Substitutions in an antibody Fv against a DUF2283 protein

The target was a DUF2283 domain-containing protein from the TACK group.

Target sequence: MPVEFHVKYDKSVDALYIRLRDGRIVESDEVTPGIIVDFNENNEVIGIEILQVSKRKLDLLKLLMEGPEALVAIA

Starting Fv, numbered sequentially along each chain: VH: QVQLVQSGAEVKKPGASVKVSCKASGYIFALYNINWMRQAPGQGLEWMGWINPESGDTKYADKFQGRVTFTLDTSISTAYMELSRLRSDDTAVYYCARDSRYRDELPYWGQGTLVTVSS VL: DVVMTQSPLSLPVTLGQPASISCRSSQSLLDSDGFNLLHWYLQKPGQSPQLLIYKASKRKSGVPDRFSGSGSGTDFTLKISRVEAEDVGVYYCMQSVEEPYTFGQGTKLEIK

In silico complex, binder last:
């Protein structure tokens, strides 16, 4: 099955939000400075907020191939 | 860097109104509520309520219901708190703070705005 | 409204020694998801409050590990394992389980 992410980039504040799945957020945690992860009750990632995203060396191919959970695991 | 910058100190007479601004930067403004607190000189902290920038929904603590109004200008990522019919016991430092996505802790605070109400 | 009671209200401590602050609530702070919605803040002299501990025991990013929180339900404790000069200020607990959100009276930590 294809993987689908919902992405919002706000240029005015240089922040990116990636939504991985539907569900209720019960916890948010800044796992590394400028990377905030939203979790559901099963400790699964709902979404990821990345601040100062233009100043980071994000690997778009790695993100597409491995999914955004790889970004959280590095944290 | 997440930052909340508030407007400067105000001196008001009883019966007047005051409007304090809180400009947010460094994050997607619509994702988080802005909460308002105050602290009278030498006293503890008191929660006044919150506003949701995505929906425009507000919650006001009962003590302030009818006297306080929270508004937004989302084009400049700014929240406002207006307190009317000021009394001398409204003299306090007023703070804005951003919640978390779960809306249950306040990780980022503005620098505070002193409002002095004196005759 | 949920009443938050801190003790002590004044806490003189020798540099390098441990410190402990208690916060008690008039009702349970457990939410429907099983989290204790109790948070600890430090207000250093002349500054706004800064978050130290959220959800009773979780340390905010960048907060030194000498700060720890514990407790559940109605009884909570903030501990500082070794007090440093930069720890001076007023400590507040806050609950966010029920509106209006309420704060303890504050605990003033001073170096003696």
């Amino acid at each position: 099955m294809p993987v689908e992410f919902h992405v919002k980039y706000d240029k005015s504040v240089d922040a990116l939000y990636i939504r991985l799945r539907d569900g209720r957020i019960v916890e948010s945690d800044e796992v590394t400075p400028g990377i905030i992860v939203d979790f559901n009750e099963n400790n699964e990632v709902i979404g990821i907020e990345i601040l100062q995203v233009s100043k980071r060396k994000l690997d778009l191919l790695k993100l597409l191939m491995e999914g955004p959970e790889a970004l959280v695991a590095i944290a | 860097q997440v930052q909340l910058v508030q407007s400067g100190a105000e001196v008001k007479k009883p019966g007047a109104s005051v409007k304090v601004s809180c400009k947010a930067s460094g994050y997607i403004f619509a994702l988080y509520n802005i909460n308002w607190m105050r602290q009278a000189p030498g006293q503890g902290l008191e929660w006044m309520g919150w506003i949701n920038p995505e929906s425009g929904d507000t919650k006001y603590a009962d003590k302030f219901q009818g006297r306080v109004t929270f508004t937004l200008d989302t084009s400049i990522s700014t929240a406002y708190m207006e307190l009317s019919r000021l009394r001398s016991d409204d003299t306090a430092v007023y703070y804005c703070a951003r919640d978390s996505r779960y809306r249950d802790e306040l990780p980022y605070w503005g620098q505070g705005t002193l409002v002095t109400v004196s005759s | 409204d949920v009443v938050m009671t801190q003790s002590p209200l004044s806490l003189p401590v020798t540099l390098g020694q441990p410190a402990s602050i208690s916060c008690r609530s008039s009702q349970s702070l457990l939410d429907s998801d099983g989290f204790n919605l109790l948070h600890w803040y430090l207000q250093k002299p002349g500054q706004s409050p800064q978050l130290l501990i959220y959800k009773a025991s979780k340390r905010k990013s960048g907060v030194p590990d000498r700060f720890s929180g514990s407790g559940s339900g109605t009884d909570f404790t903030l501990k500082i394992s070794r007090v440093e000069a930069e720890d001076v200020g007023v400590y507040y607990c806050m609950q966010s389980v029920e509106e209006p959100y309420t704060f303890g009276q504050g605990t003033k930590l001073e170096i003696k």

All structures and binding outcomes described here were computed, and none was measured.

The first step combined VH R103G + VL E99L, and predicted binding was weaker. Each substitution removed a charge, from CDR-H3 and CDR-L3 respectively. Neither this variant nor the starting Fv could be placed reliably on the target, so contacts offered no explanation. The starting Fv remained the template, the best design so far and the base for the next step.

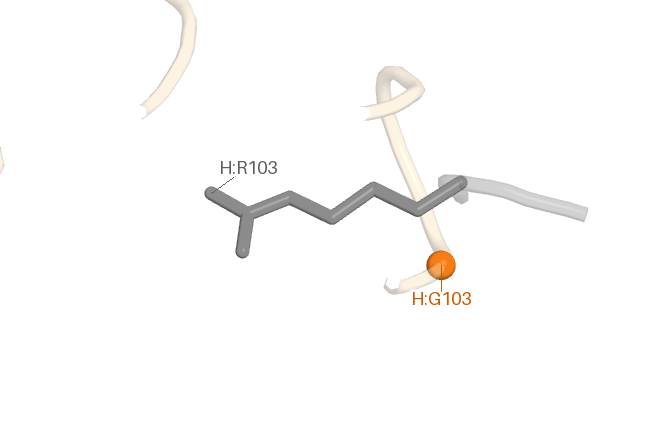
VH R103G, with the old side chain gray and the new one orange; target residues, blue in the close-ups, are too distant to appear here. These views use one predicted model apiece and draw its polar contacts as dashes; some don't hold up in repeat predictions, and the text doesn't count them.

Next, VH D57G + R101N gave a predicted loss. Removing an acid from CDR-H2 and a base from CDR-H3 left the binding position uncertain, and the pair was dropped.

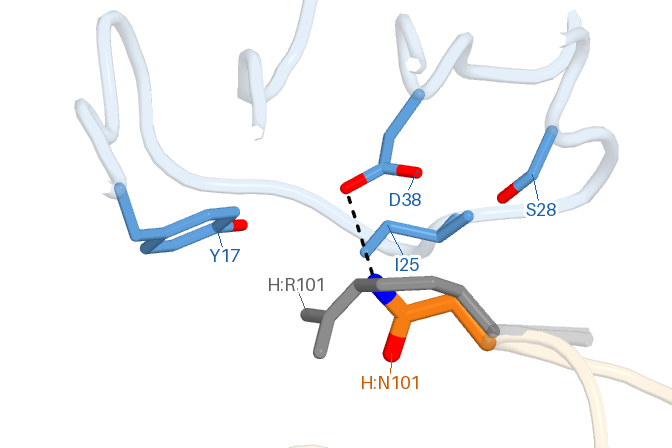
VH R101N with target Y17, I25, S28 and D38.

VH R101D + VL D33N was computed to be unfavorable. It reversed a charge in CDR-H3 and neutralized one in CDR-L1, again without yielding a dependable complex to interpret.

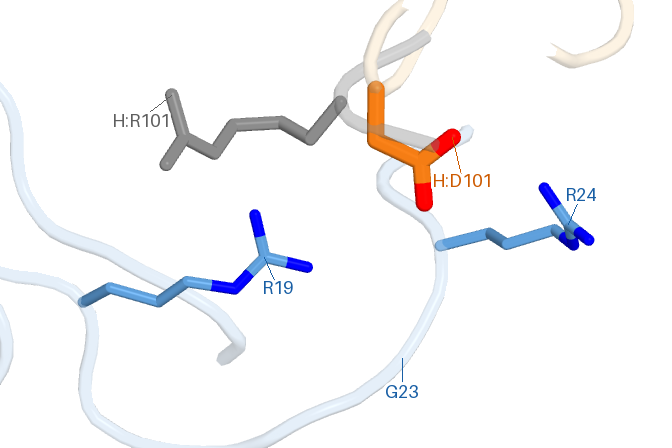
VH R101D with target R19, G23 and R24, the old binder overlaid on the new pose.

With VH R101Y + VL S61D, predicted binding was weaker. An aromatic ring in CDR-H3 and an acid in CDR-L2 did not settle the docking, and the template was unchanged.

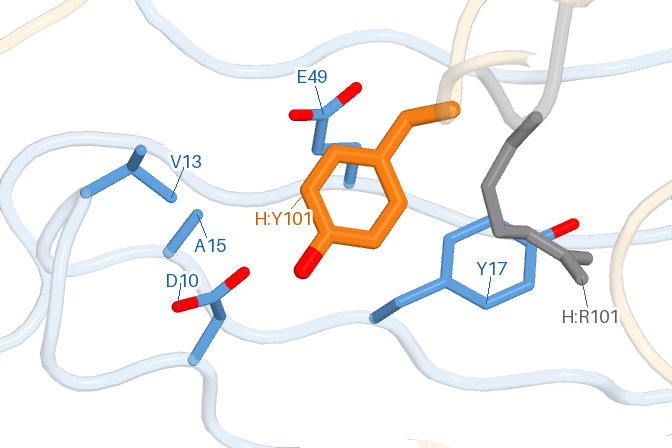
VH R101Y with target D10, V13, A15, Y17 and E49, the old binder overlaid on the new pose.

VH A30D + S100R brought a predicted gain. The Fv now took up a well-defined position. In CDR-H1, VH D30 formed a salt bridge with K8 on a target strand, a pairing that the methyl group of alanine cannot offer. In CDR-H3, the long side chain of VH R100 rested against target S28. Either contact may have helped anchor the Fv, and the variant became the template.

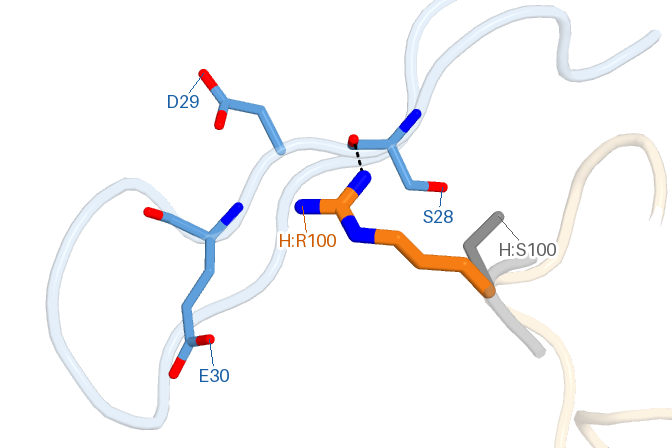
VH S100R with target S28, D29 and E30.

On this template, VH Y32P + VL S61Y was computed to be unfavorable. VH Y32 had lain against target E49 and hydrogen-bonded to it, whereas VL S61 had only grazed target E30. The variant had no reliable placement. Proline cannot supply that hydrogen bond and constrains the backbone, which made it a plausible cause, although the bulkier VL residue could also have contributed.

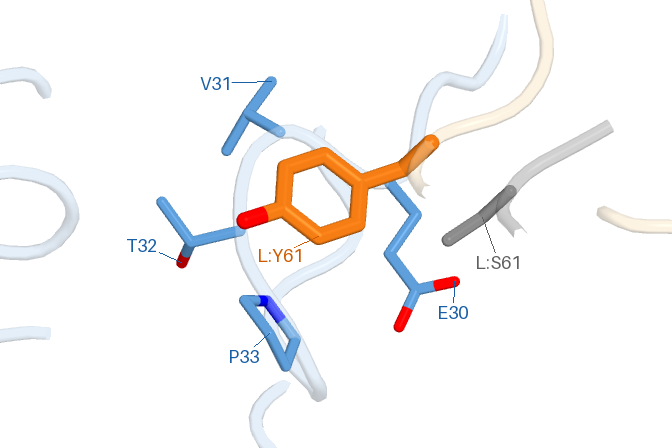
VL S61Y with target E30, V31, T32 and P33.

VH Y27L + Y102L led to a predicted loss. VH L27 leaned on target L51, where the tyrosine had brushed V13, A15 and E49, and VH position 102 shifted from target V26 to I25. VH R100 took over a salt bridge to target D38 from VH R101, which also left target Y17, and VL K55 lost its hydrogen bond to the target V26 backbone. The new contacts apparently did not repay those given up, so both tyrosines stayed.

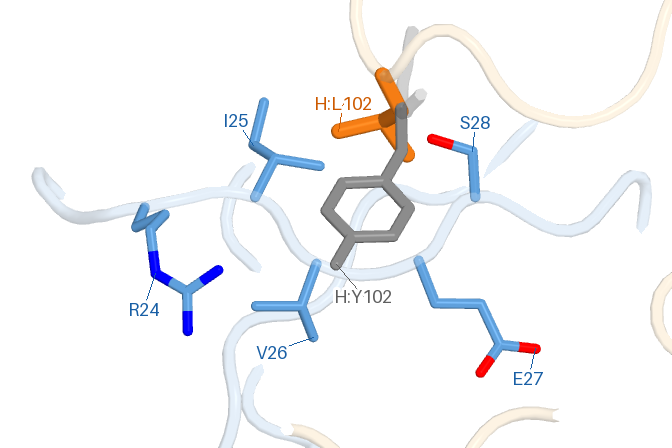
VH Y102L with target R24 through S28.

For VH I28F + R103G, predicted binding was much weaker. VH I28 had nestled against target K8, A15, L16 and Y17, while VH R103 had no consistent partner. The variant could not be docked with confidence. The larger ring may have fitted poorly, or glycine may have loosened CDR-H3.

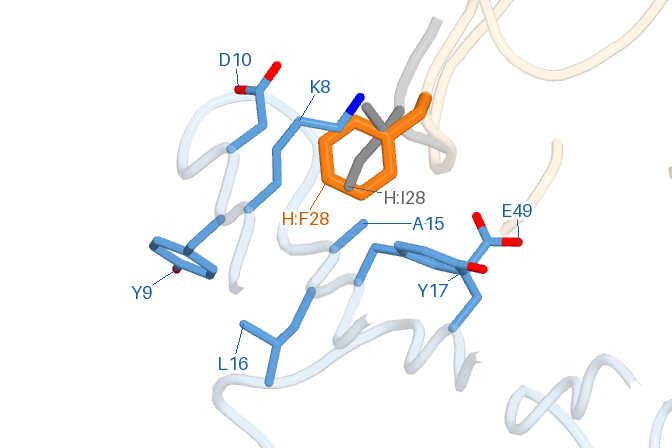
VH I28F with target K8 through D10, A15 through Y17, and E49.

VH E105K + L106F was computed to be favorable. Neither original residue had held a lasting contact with the target. VH K105 now donated a hydrogen bond to the target S28 backbone, while VH F106 still had no regular partner. Replacing an acid with a base probably suited this strand, which carries target E27, D29 and E30, though an indirect effect of the phenylalanine was possible. Elsewhere, VH I28 left target K8 and gained a backbone hydrogen bond to target E49. VH R100 reached target Y17 and I25, and VH R101 released target Y17 and D38. Both substitutions entered the template.

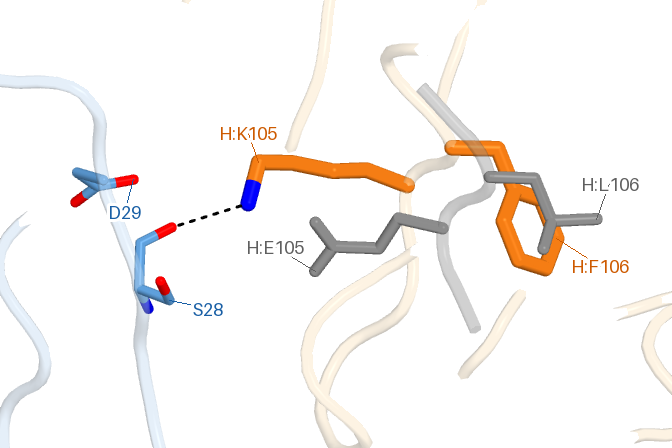
VH E105K + L106F with target S28 and D29.

VH L31W + Y32N produced a large predicted loss. VH L31 had fitted against target Y17 and E49, next to the hydrogen bond from VH Y32 to target E49. Enlarging one side chain while shortening its neighbor presumably spoiled this fit, and no trustworthy binding mode remained.

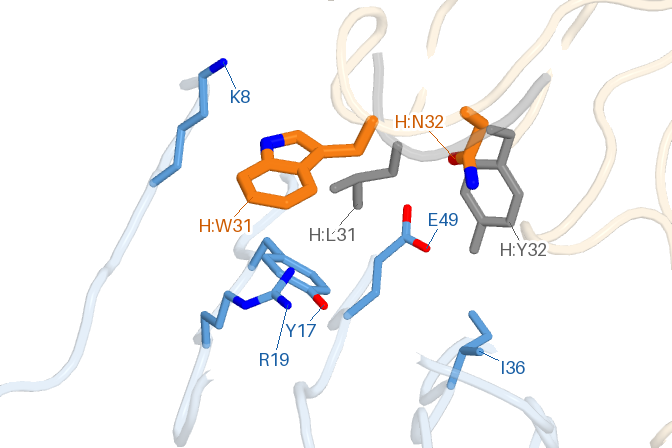
VH L31W + Y32N with target K8, Y17, R19, I36 and E49.

VH I28F + R103G was then applied to the current template, and predicted binding was weaker. This time the complex stayed well defined. VH F28 spread onto target K8, Y9 and D10 but lacked the backbone hydrogen bond to target E49. In this template, VH R103 had lain on target V26, hydrogen-bonded to its backbone and formed a salt bridge with target E27; glycine merely skimmed target S28. Broader packing seemingly could not replace those polar interactions.

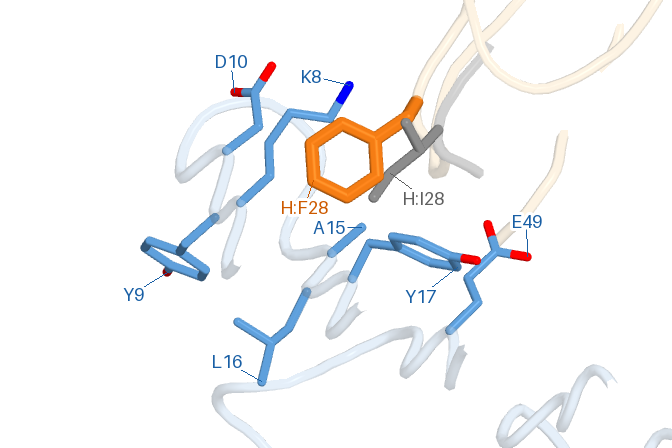
VH I28F with target K8, Y9, D10, A15, L16, Y17 and E49.

VH L31N + Y32F was computed to be strongly unfavorable. Phenylalanine lacks the hydroxyl that probably linked VH Y32 to target E49, and asparagine offers less nonpolar surface to target Y17 than VH L31 did. The placement became uncertain, again pointing to the importance of this pair without separating their roles.

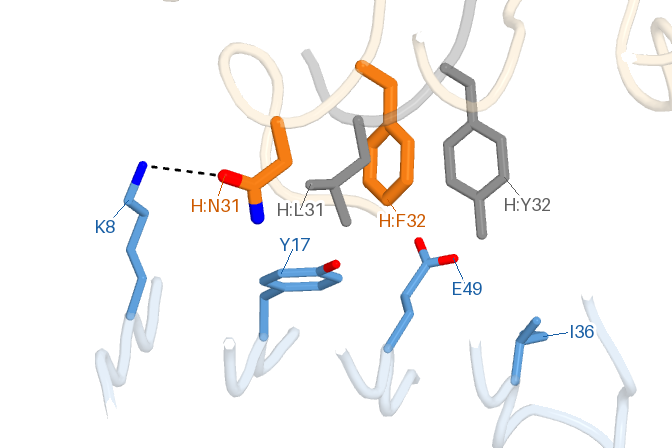
VH L31N + Y32F with target K8, Y17, I36 and E49.

After VH Y27H + D30R, predicted binding was far weaker. VH H27 kept the tyrosine's glancing contacts with target V13, E49 and L51, but VH R30 put a positive charge beside target K8 in place of the salt bridge. Repulsion was the likeliest explanation, although VH R100 also exchanged its contacts with target Y17 and I25 for a salt bridge to target E49.

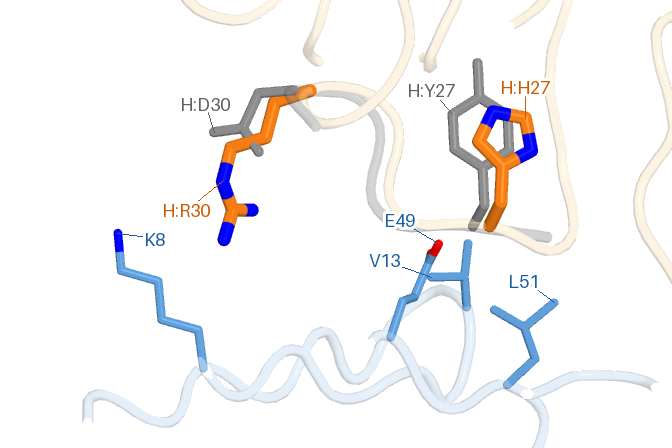
VH Y27H + D30R with target K8, V13, E49 and L51.

VH I28F + R100P resulted in a large predicted loss. VH R100 had made a salt bridge with target D38, hydrogen-bonded to target Y17 and lain against target I25 and S28. Proline has neither the charge nor the reach for that role. With VH I28 also replaced, two anchors were probably disturbed at once, and the Fv no longer had a clear position.

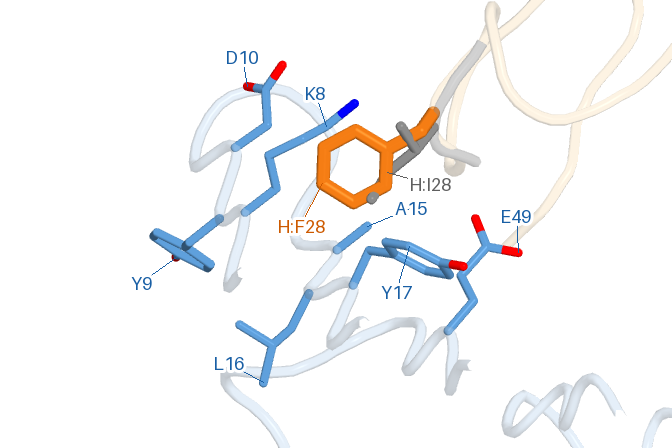
VH I28F with target K8 through D10, A15 through Y17, and E49.

VH D99S + VL N36I gave a large predicted gain. Neither position touched the target consistently before or after, so their own contacts did not explain the result. Nearby, VH R100 added packing against target D38. VH R101 gained a hydrogen bond to the target I25 backbone, despite approaching the like-charged target R24, and VH Y102 left target V26. The substitutions may have acted by reshaping CDR-H3, and both were carried forward.

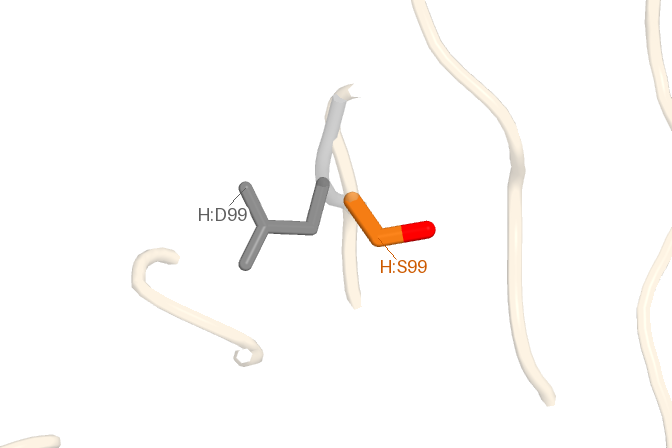
VH D99S, with no target residue near enough to be drawn.

VH G26L + R101L left predicted binding essentially unchanged. VH position 26 still only brushed target V13 and L51. VH L101 lay along target I25, V26 and E27, giving up the arginine's hydrogen bond but also removing the positive charge near target R24. These effects may have cancelled, and the template was kept.

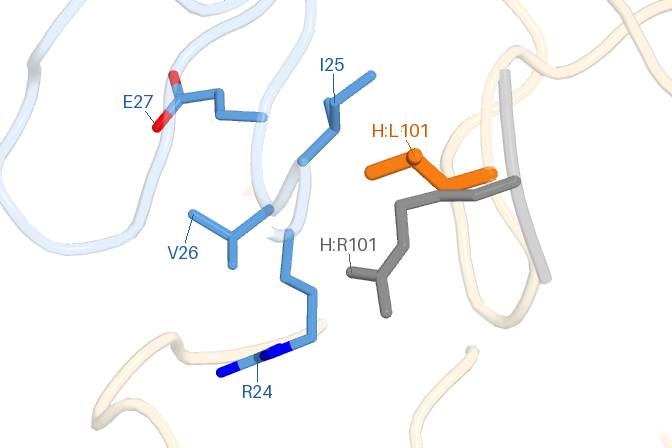
VH R101L with target R24, I25, V26 and E27.

The best design therefore carried VH A30D + D99S + S100R + E105K + L106F and VL N36I. Its interface was modelled with confidence, and its predicted binding was much stronger than that of the starting Fv.

Final sequence: VH: QVQLVQSGAEVKKPGASVKVSCKASGYIFDLYNINWMRQAPGQGLEWMGWINPESGDTKYADKFQGRVTFTLDTSISTAYMELSRLRSDDTAVYYCARSRRYRDKFPYWGQGTLVTVSS VL: DVVMTQSPLSLPVTLGQPASISCRSSQSLLDSDGFILLHWYLQKPGQSPQLLIYKASKRKSGVPDRFSGSGSGTDFTLKISRVEAEDVGVYYCMQSVEEPYTFGQGTKLEIK

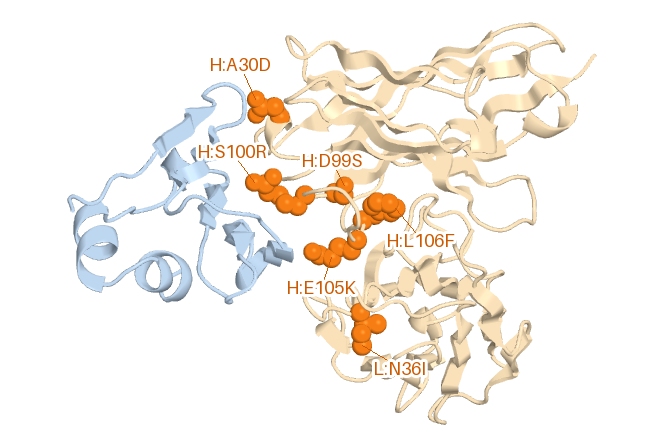
The final complex, with the target pale blue, the binder pale orange and side chains that differ from the start as orange spheres.

Against this target, the predictions favor a binder that engages two patches, although paired substitutions leave each residue's share an inference. On the first, CDR-H1 supplies an acid at VH 30 for target K8, aliphatic side chains at VH 28 and 31 for the surface around target Y17, and a tyrosine at VH 32 for target E49.

On the second, they favor long basic side chains: VH R100 for target D38, and VH K105, VL K55 and VL K58 for target E27. Around these, VL Y54 and VH Y108 hydrogen-bond to target D29 and E30 respectively, VL F35 covers target V26, and VL D33 pairs with target R24. VH S99 with VL I36 appears to give indirect support, and VH 101 seems to accept arginine or leucine. The changes to avoid, as predicted, are a positive charge at VH 30, phenylalanine at VH 28, replacement of the VH L31 and Y32 pair, proline at VH 32 or 100, and glycine at VH 103.